# A nanobody against a charged helical face of a DUF3253 protein

How can a binder cover a surface where acids, arginines and small hydrophobic side chains lie close together? Burying a charge costs hydration, while nonpolar groups reward only a close fit. This is the problem posed by a DUF3253 domain-containing protein from Azohydromonas, approached here with a nanobody (VHH). Every structure and effect below comes from computational prediction, and no binding has been measured.

Target sequence, possibly one domain of the protein: MTPDPPPADDVACAIERALLDLLAARDASASVCPSEVARQLWPAAWREHLSDVRAVARVLAVQGRVTVTQRGRVLDPQAPWRGALRLALGGRDNRVA

Starting nanobody: QVQLQESGGGLVQPGGSLRLSCAASGRTFGTYARSWFRQAPGKEREFVAVALGSGGSTFYADSVQGRFTVSRDDAKNTVYLQMNSLKPEDTAVYYCAIDDIGPSGGSTTYWGQGTQVTVSA

Co-folded model of the target and the binder:
């Protein structure tokens, strides 16, 4: 089911949903970059919203719901990030609970 | 050159309140998300709160939900953290952070130098 876009005043929910929908559309080992999420929500202005996308991804990673990786390595959501990032569902790269 | 400067920390009794500020300089961060983290002595840095740049959404760590409020004033390039009902376990250095696009096309996280909050009788 594809619900209507959320109201403009619930950006965090929109980002979370877009991220989870993109990941659900791919196989279990897949990931997405923050720009794919931003482009889905703001096609004409995605660059200025990348900060919000990364912030939501960091929150989800702190909660264990998302894994942030760079070149195959899991990044610490509490530390500075540099360079291109990949976002995956929490536990996608690790099948042991 | 981007700089983040926290202020408003101090010593306060349990149950008290403090308001932290973090002013950014070097460029404006209009719709950029602004975050607070903290690090207690001997512990790892932990997420506290974030205010998104658009839509007004905020998120809080479970340990501060209902007691802390993050807000922002984009015209002043500043984020705030109102801390109420403070507890000794809130004692930490508090840092603000901004995730931005770095020179190589990836993210760069800017951090402030931190402000000390001490909650003690």
């Amino acid at each position: 089911m594809t619900p209507d876009p959320p109201p403009a005043d619930d950006v965090a929910c929109a980002i979370e949903r877009a991220l989870l929908d993109l990941l659900a559309a791919r196989d279990a080992s897949a990931s997405v970059c923050p720009s794919e999420v931003a482009r889905q929500l703001w096609p004409a202005a995605w660059r200025e919203h990348l900060s919000d996308v990364r912030a939501v991804a960091r929150v989800l990673a702190v909660q264990g719901r998302v894994t942030v990786t760079q070149r195959g390595r899991v990044l610490d959501p509490q530390a500075p990030w540099r360079g291109a990032l990949r976002l995956a569902l929490g536990g996608r790269d690790n099948r042991v609970a | 050159q981007v700089q983040l400067q926290e202020s408003g920390g101090g010593l306060v009794q349990p149950g008290g309140s403090l308001r932290l500020s973090c002013a950014a300089s070097g460029r404006t961060f209009g719709t950029y998300a602004r975050s607070w983290f903290r690090q207690a002595p001997g512990k790892e840095r932990e997420f506290v709160a974030v205010a998104l740049g658009s839509g007004g959404s905020t998120f809080y760590a479970d340990s501060v939900q209902g007691r802390f409020t993050v807000s922002r004033d984009d015209a002043k390039n500043t984020v705030y953290l109102q801390m109420n009902s403070l507890k000794p376990e809130d004692t930490a250095v508090y840092y603000c952070a901004i995730d931005d696009i770095g020179p190589s096309g990836g993210s760069t996280t800017y951090w402030g130098q931190g402000t000390q909050v001490t909650v003690s009788a």

Numbering runs sequentially along each chain and follows no antibody scheme. Each variant is compared with the template, the best design so far.

## The loops along the central helices

At the start, the binder's CDR1 and CDR2 loops meet the helical stretch around target Ser51 and Asp52. CDR3 reaches target Arg54, Arg58 and the loop from Pro80 to Gly83.

The first variant puts tyrosine in place of Gly106 and glycine in place of Ser107 in CDR3, and it probably underperforms in silico. Tyr106 rests on target Gly83, which the old glycine only grazes. Gly107 keeps the main-chain hydrogen bond to that same target residue but gives up the serine's packing on target Arg54. The ring may not repay that loss, and the template stays.

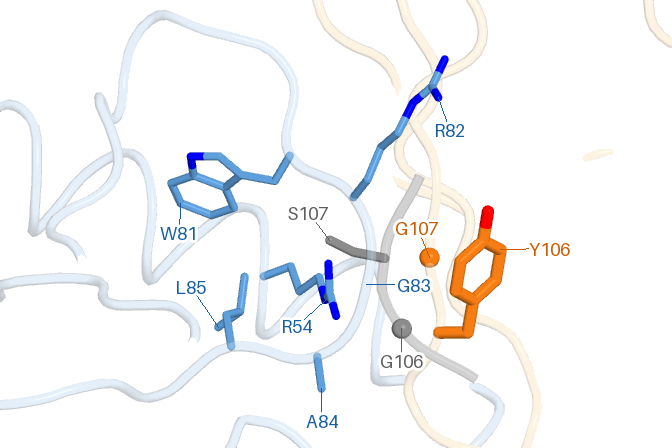
Tyrosine in place of Gly106 and glycine in place of Ser107 near target Arg54 and Gly83, with old side chains gray, new ones orange and target residues blue. Each close-up shows one of several predicted models, with close polar atoms joined by dashes; the description keeps to bonds found in a majority of the models.

Leucine in place of Gly53, in CDR2, is predicted to impair binding. The backbone still hydrogen bonds to target Asp52, and the leucine finds no partner of its own. Glycine allows tight approaches and backbone angles that other residues resist, which may be its value here. Gly53 stays.

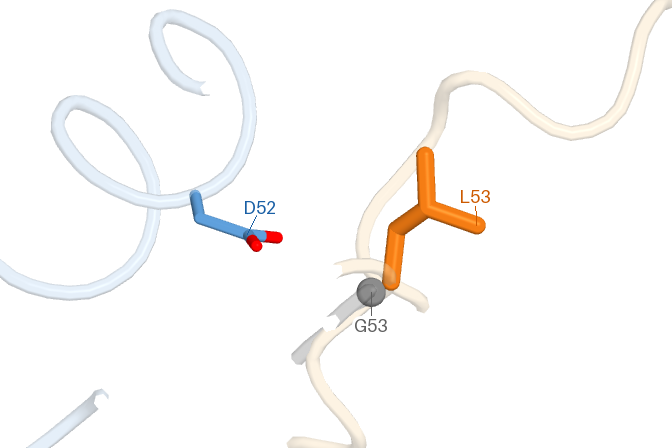
Leucine in place of Gly53, beside target Asp52.

With arginine in place of Leu52 and leucine in place of Asp99, the binder is predicted to bind far more weakly. No reliable bound arrangement emerges, so only the old contacts can guide us. Leu52 lies against target Val11, Ala12, Asp52 and Val56, a mostly nonpolar patch, while Asp99 forms a salt bridge with target Arg58. Adding a charge to the patch or removing one from the ion pair could each be costly, and neither change is kept.

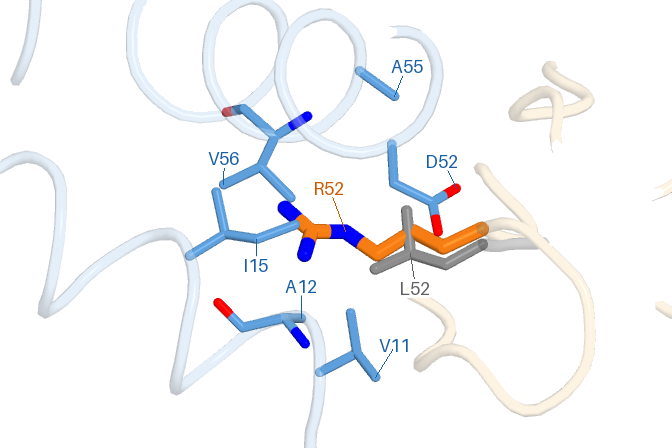
Arginine in place of Leu52, overlaid on the earlier design's pose near target Val11, Ala12, Asp52 and Val56.

Arginine in place of Ala33, together with aspartate in place of Gly55, also underperforms in silico by a wide margin. Again the model cannot settle on a placement. In the template, the backbone of Ala33 hydrogen bonds to target Ser51, and Gly55 skims target Ala8, Asp9 and Val11. Arginine may be too large for so close an approach, or the new aspartate may be repelled by target Asp9. The pair is dropped.

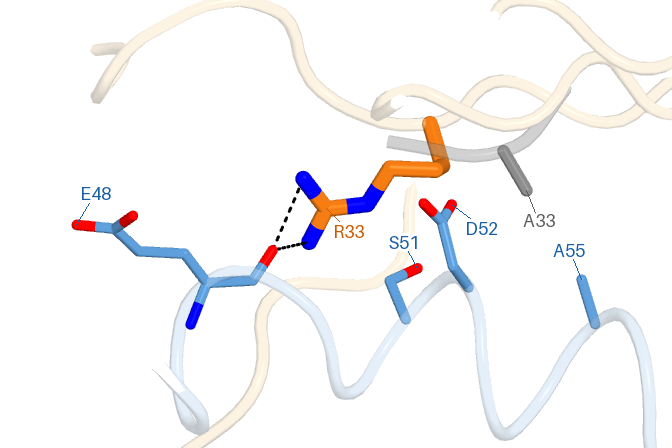
Arginine in place of Ala33, with target Glu48, Ser51, Asp52 and Ala55.

## The edges near target Leu50 and Ala12

Valine in place of Ile101 and aspartate in place of Gly102 are predicted to improve binding. The shorter valine retains the packing on target Leu50 and also reaches target Arg54. Asp102 brushes target Leu50, where glycine has no lasting contact. An acid may suit this neighbourhood of arginines, although it forms no salt bridge and the two effects cannot be separated. Both substitutions enter the template.

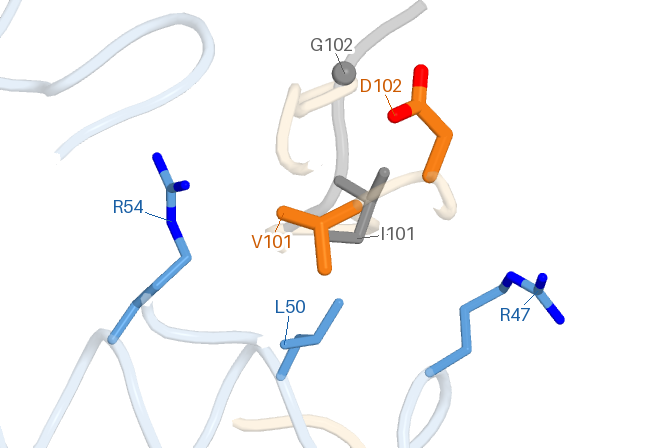
Valine in place of Ile101 and aspartate in place of Gly102, near target Arg47, Leu50 and Arg54.

Arginine in place of Ser57, in CDR2, is predicted to boost binding. Like the serine, it makes only glancing contact with target Ala12, so its own contacts do not explain the gain. Farther away, binder Asp99 now packs on target Ser51 and binder Val101 on target Arg47. Attraction to target Asp9 and Asp10 is conceivable, but no ion pair appears at this stage. Arg57 is carried forward.

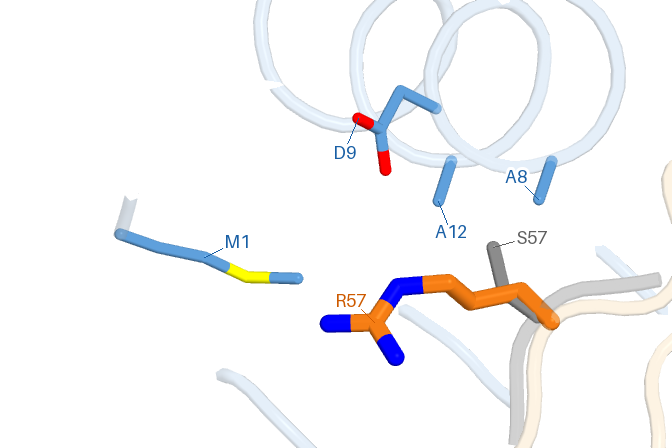
Arginine in place of Ser57, near target Ala8, Asp9 and Ala12.

## CDR1 and CDR2 around target Ser51 and Asp52

A variant with aspartate in place of Ser54 and asparagine in place of Phe59 is predicted to diminish binding sharply. Asp54 keeps the backbone bond to target Asp52 but trades packing on target Val11 for target His49. Asn59 touches target Ala12 yet loses the ring's contact with target Val59. The whole binder shifts, and its framework residues Phe37 and Phe47 lose contacts with target Pro80 and Gln78. Less nonpolar cover and an acid beside an acid are both plausible causes, and the template is unchanged.

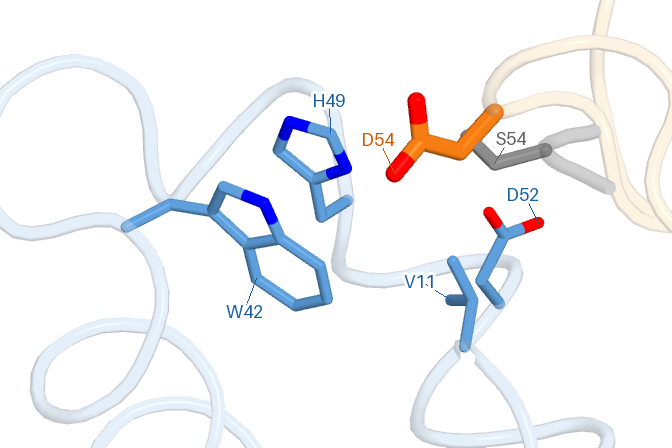
Aspartate in place of Ser54, with target Val11, His49 and Asp52.

Leucine in place of Tyr32 and isoleucine in place of Val50 are predicted to weaken binding greatly. Leu32 packs on target Ser51, whereas the tyrosine lightly skirts target Arg47, Glu48, Ser51 and Asp52. Ile50 sits on target Ala55 just as valine does. These contacts do not account for so large a drop, and the original residues remain.

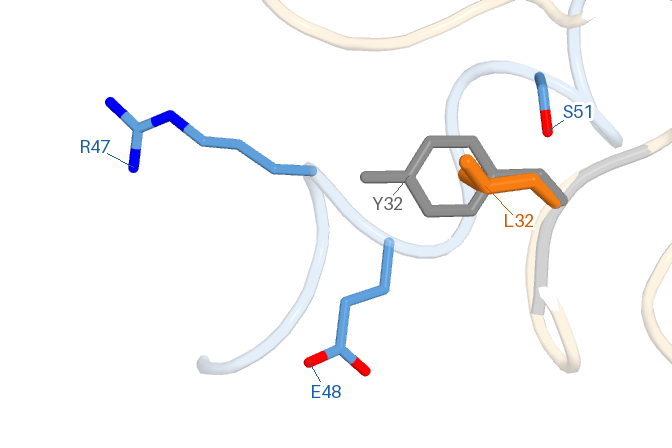
Leucine in place of Tyr32, near target Arg47, Glu48 and Ser51.

Methionine in place of Ala33 and tyrosine in place of Ser107 together underperform badly in silico. Met33 still touches target Ser51, but the backbone hydrogen bond is gone. Tyr107 preserves the hydrogen bond that serine makes to target Arg54 in this template and adds packing on target Leu50, Arg54 and Gly83. Meanwhile, binder Phe37 loses target Arg58 and binder Leu52 loses target Val56. The added bulk may hold the surfaces apart, so that local gains cost contacts elsewhere. Neither substitution is retained.

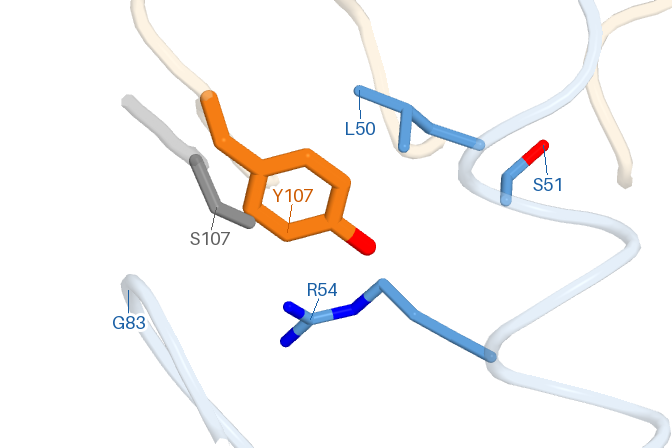
Tyrosine in place of Ser107, among target Leu50, Ser51, Arg54 and Gly83.

## The acidic rim and the neighbouring loops

Isoleucine in place of Arg57 is predicted to impair binding. It packs more fully on target Ala12 than arginine does, but binder Leu52 loses target Val56. A hydrophobic side chain may be a poor match for this acidic rim, so Arg57 stays.

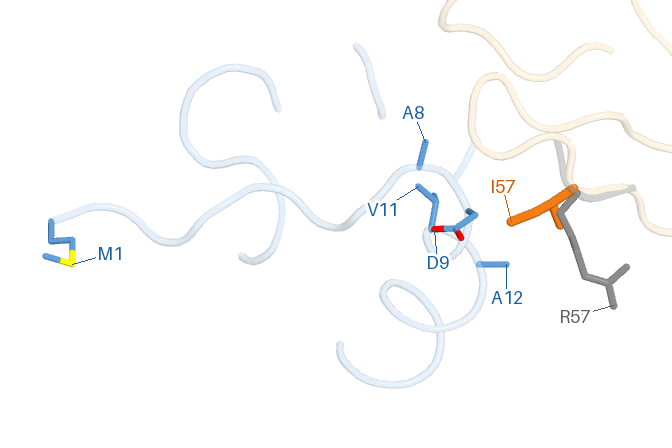
Isoleucine in place of Arg57, near target Asp9, Val11 and Ala12.

Aspartate in place of Arg57 leaves predicted binding about the same. It packs on target Ala12 and hydrogen bonds to that residue's backbone, while binder Asp99 and Val101 lose the contacts that arrived with arginine. Because reversing the charge costs nothing evident, simple attraction to the target's acids is an incomplete explanation. A strongly hydrated side chain of either sign may suffice. The template keeps arginine.

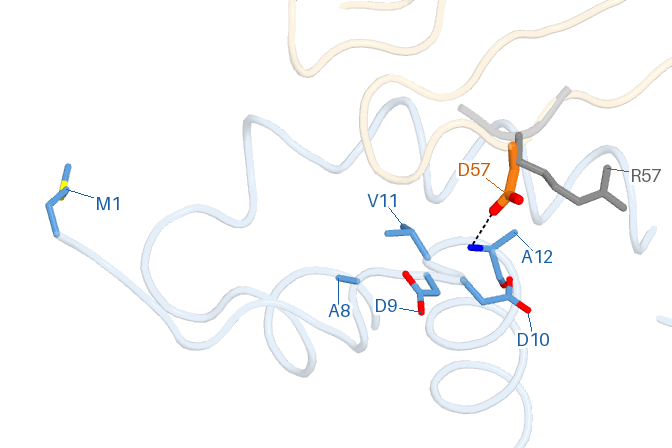
Aspartate in place of Arg57, near target Asp9, Asp10 and Ala12.

Asparagine in place of both Gly105 and Ser107 performs on a par with the template in silico. Position 105 has no persistent partner before or after. Asn107 loses the hydrogen bond to target Arg54 and only brushes target Gly83, while binder Val101 moves from target Arg47 to Arg54. The serine's bond thus seems dispensable here, but the variant offers no gain and is set aside.

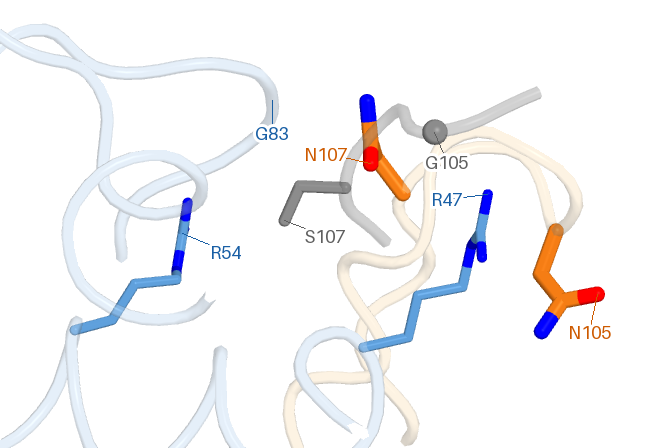
Asparagine in place of Gly105 and Ser107, with target Arg47, Arg54 and Gly83.

Alanine in place of Gly53, combined with aspartate in place of Ser54, is predicted to diminish binding. Both retain their backbone bonds to target Asp52. Asp54 adds a hydrogen bond to target His49 but brings its negative charge close to target Asp52, and binder Ala33 and Val50 lose packing on target Ser51 and Ala55. Repulsion, the extra methyl group or both could be responsible. The template stands.

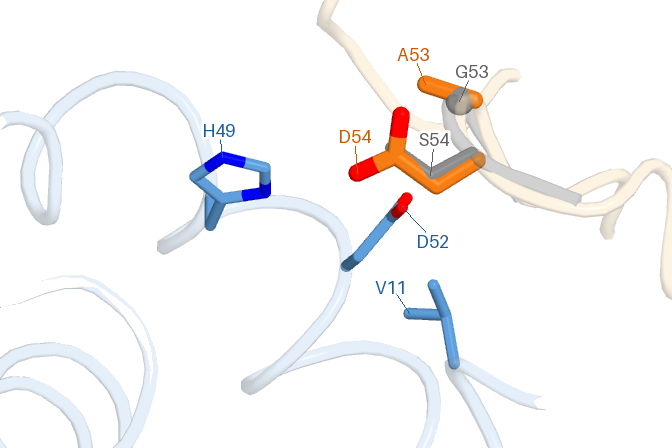
Alanine in place of Gly53 and aspartate in place of Ser54, near target Val11, His49 and Asp52.

## The Pro80 loop and the far side of the site

With valine in place of Thr108 and isoleucine in place of Thr109, the variant outperforms the template in silico. Position 108 has no steady partner either way. Thr109 by now only grazes target Trp81, whereas Ile109 packs on target Pro80 and Arg82. Binder Asp100 gains a backbone hydrogen bond to target Arg54, and binder Ser107 switches its hydrogen bond from that arginine to the backbone of target Trp81. Proline rings and arginine stems offer nonpolar surface, so isoleucine is a plausible contributor, though it is not tested alone. Both substitutions join the template.

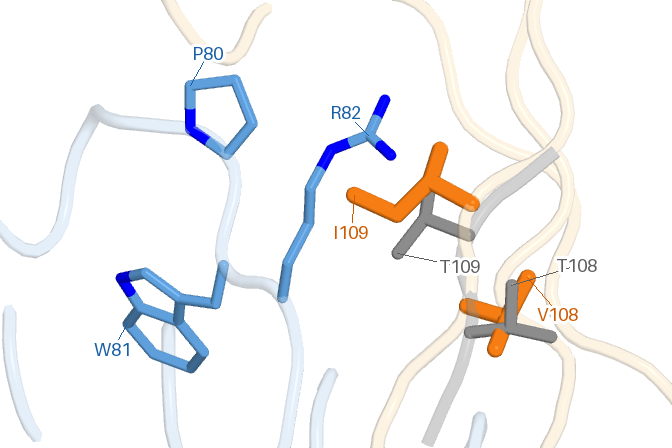
Valine in place of Thr108 and isoleucine in place of Thr109, beside target Pro80, Trp81 and Arg82.

Threonine in place of Asp100 makes no appreciable difference to predicted binding. The hydrogen bond to target Arg54 uses the binder's backbone and survives, which suggests that the side chain's charge matters little. Asp100 stays.

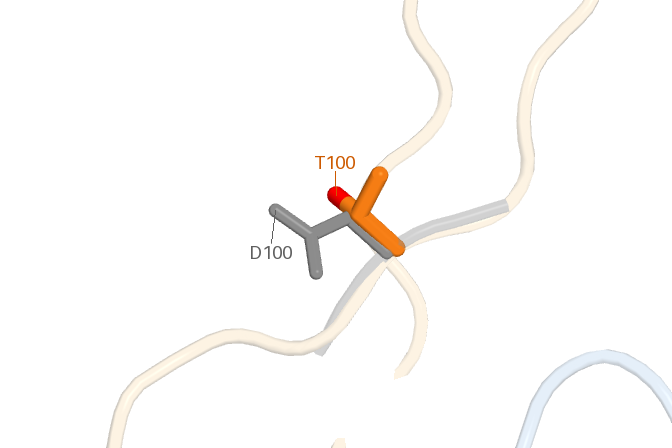
Threonine in place of Asp100, with no target residue close enough to draw.

Restoring serine in place of Arg57 and threonine in place of Ile109 is predicted to weaken binding. In the current template, Arg57 forms a salt bridge with target Asp10 and packs on target Ala12, while serine keeps only a faint touch on the alanine. Thr109 loses the packing on target Pro80 and Arg82. Backbone bonds from binder Asp100 to target Arg54, and from binder Asp102 and Pro103 to target Arg47, also disappear. This agrees with the earlier gains without apportioning them, and Arg57 and Ile109 remain.

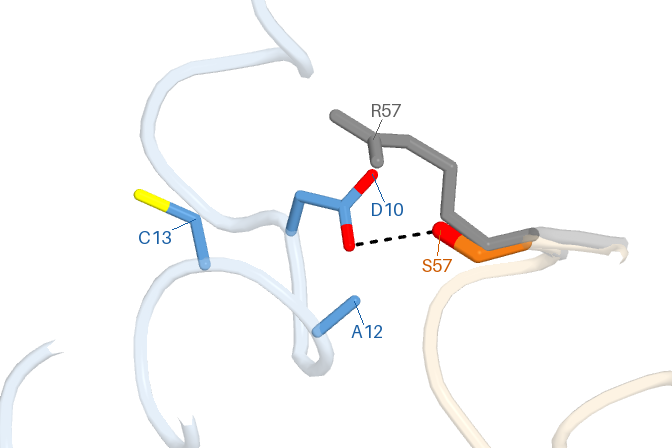
Serine in place of Arg57, near target Asp10, Ala12 and Cys13.

Threonine in place of Gly53 and leucine in place of Phe59 are predicted to impair binding severely. Thr53 adds a side-chain hydrogen bond to target Asp52. Leu59 keeps target Val59 but exchanges target Ala12 for Val56. CDR3 loses its backbone bonds to target Arg47 and its Ile109 packing on target Arg82, suggesting that a poorer fit in CDR2 can spread across the interface. The pair is discarded.

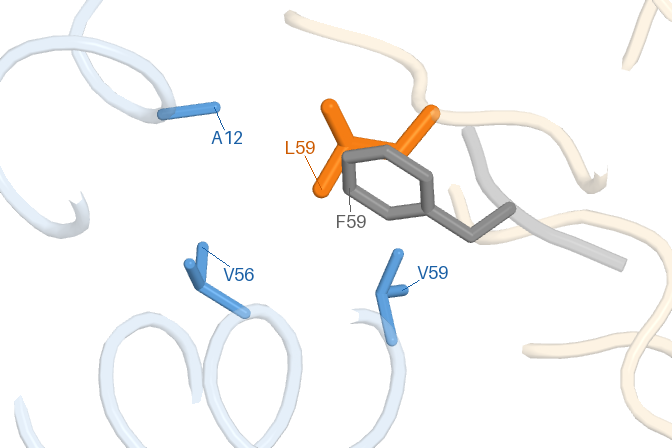
Leucine in place of Phe59, with target Ala12, Val56 and Val59.

Arginine in place of Gly53 and aspartate in place of Ile109 underperform heavily in silico. Arg53 packs on target Glu48 and Asp52 and hydrogen bonds to target His49 and the Glu48 backbone. However, neighbouring binder Ser54 loses its hold on target Val11 and Asp52. Asp109 gives up isoleucine's packing and forms no salt bridge with target Arg82. Seemingly complementary charges may not make up for a disturbed fit, and the template is retained.

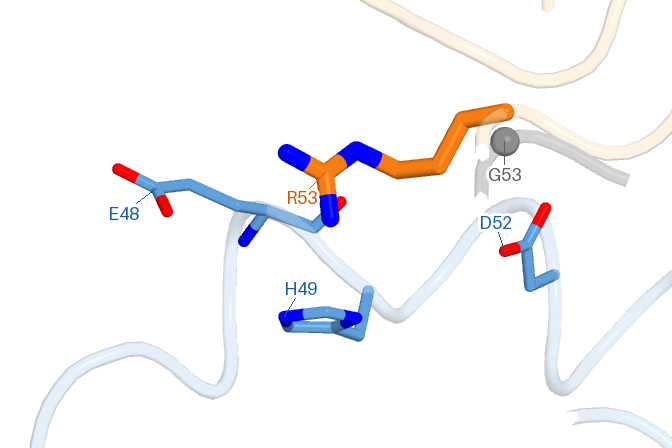
Arginine in place of Gly53, beside target Glu48, His49 and Asp52.

## The whole interface

The best design carries Arg57, Val101, Asp102, Val108 and Ile109. It far outperforms the starting nanobody in silico, and its interface is modelled with confidence.

Final sequence: QVQLQESGGGLVQPGGSLRLSCAASGRTFGTYARSWFRQAPGKEREFVAVALGSGGRTFYADSVQGRFTVSRDDAKNTVYLQMNSLKPEDTAVYYCAIDDVDPSGGSVIYWGQGTQVTVSA

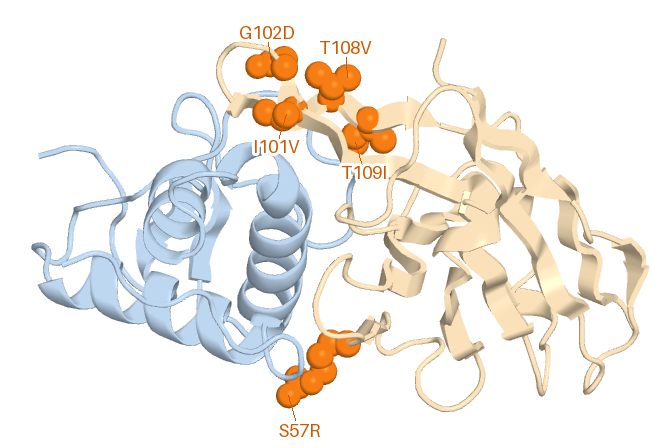
The final complex, with the target pale blue, the binder pale orange and side chains that differ from the start as orange spheres.

The predictions favor a binder that lies close against the helices, with small residues where its backbone makes the bonds: Ala33 at target Ser51, and Gly53 and Ser54 at target Asp52. Beside these they favor nonpolar cover, with binder Leu52 and Phe59 sharing target Ala12, Phe59 reaching target Val59, and Val101 on target Leu50. A hydrophobic residue at binder position 109 appears to suit target Pro80, which framework Phe37 and Trp111 also cover.

In the model, binder Asp99 pairs with an arginine, target Arg54 in the final complex. Binder position 57 does best with a charged side chain, while positions 100 and 105 tolerate the polar replacements tried.

The predictions argue against any side chain at binder position 53. With less certainty, because those substitutions come in pairs, they also disfavor bulk at 33, acids at 54 or 109, arginine at 52, and loss of the ring at 59 or the acid at 99. Above all, they favor preserving the close overall fit over adding contacts at a single residue.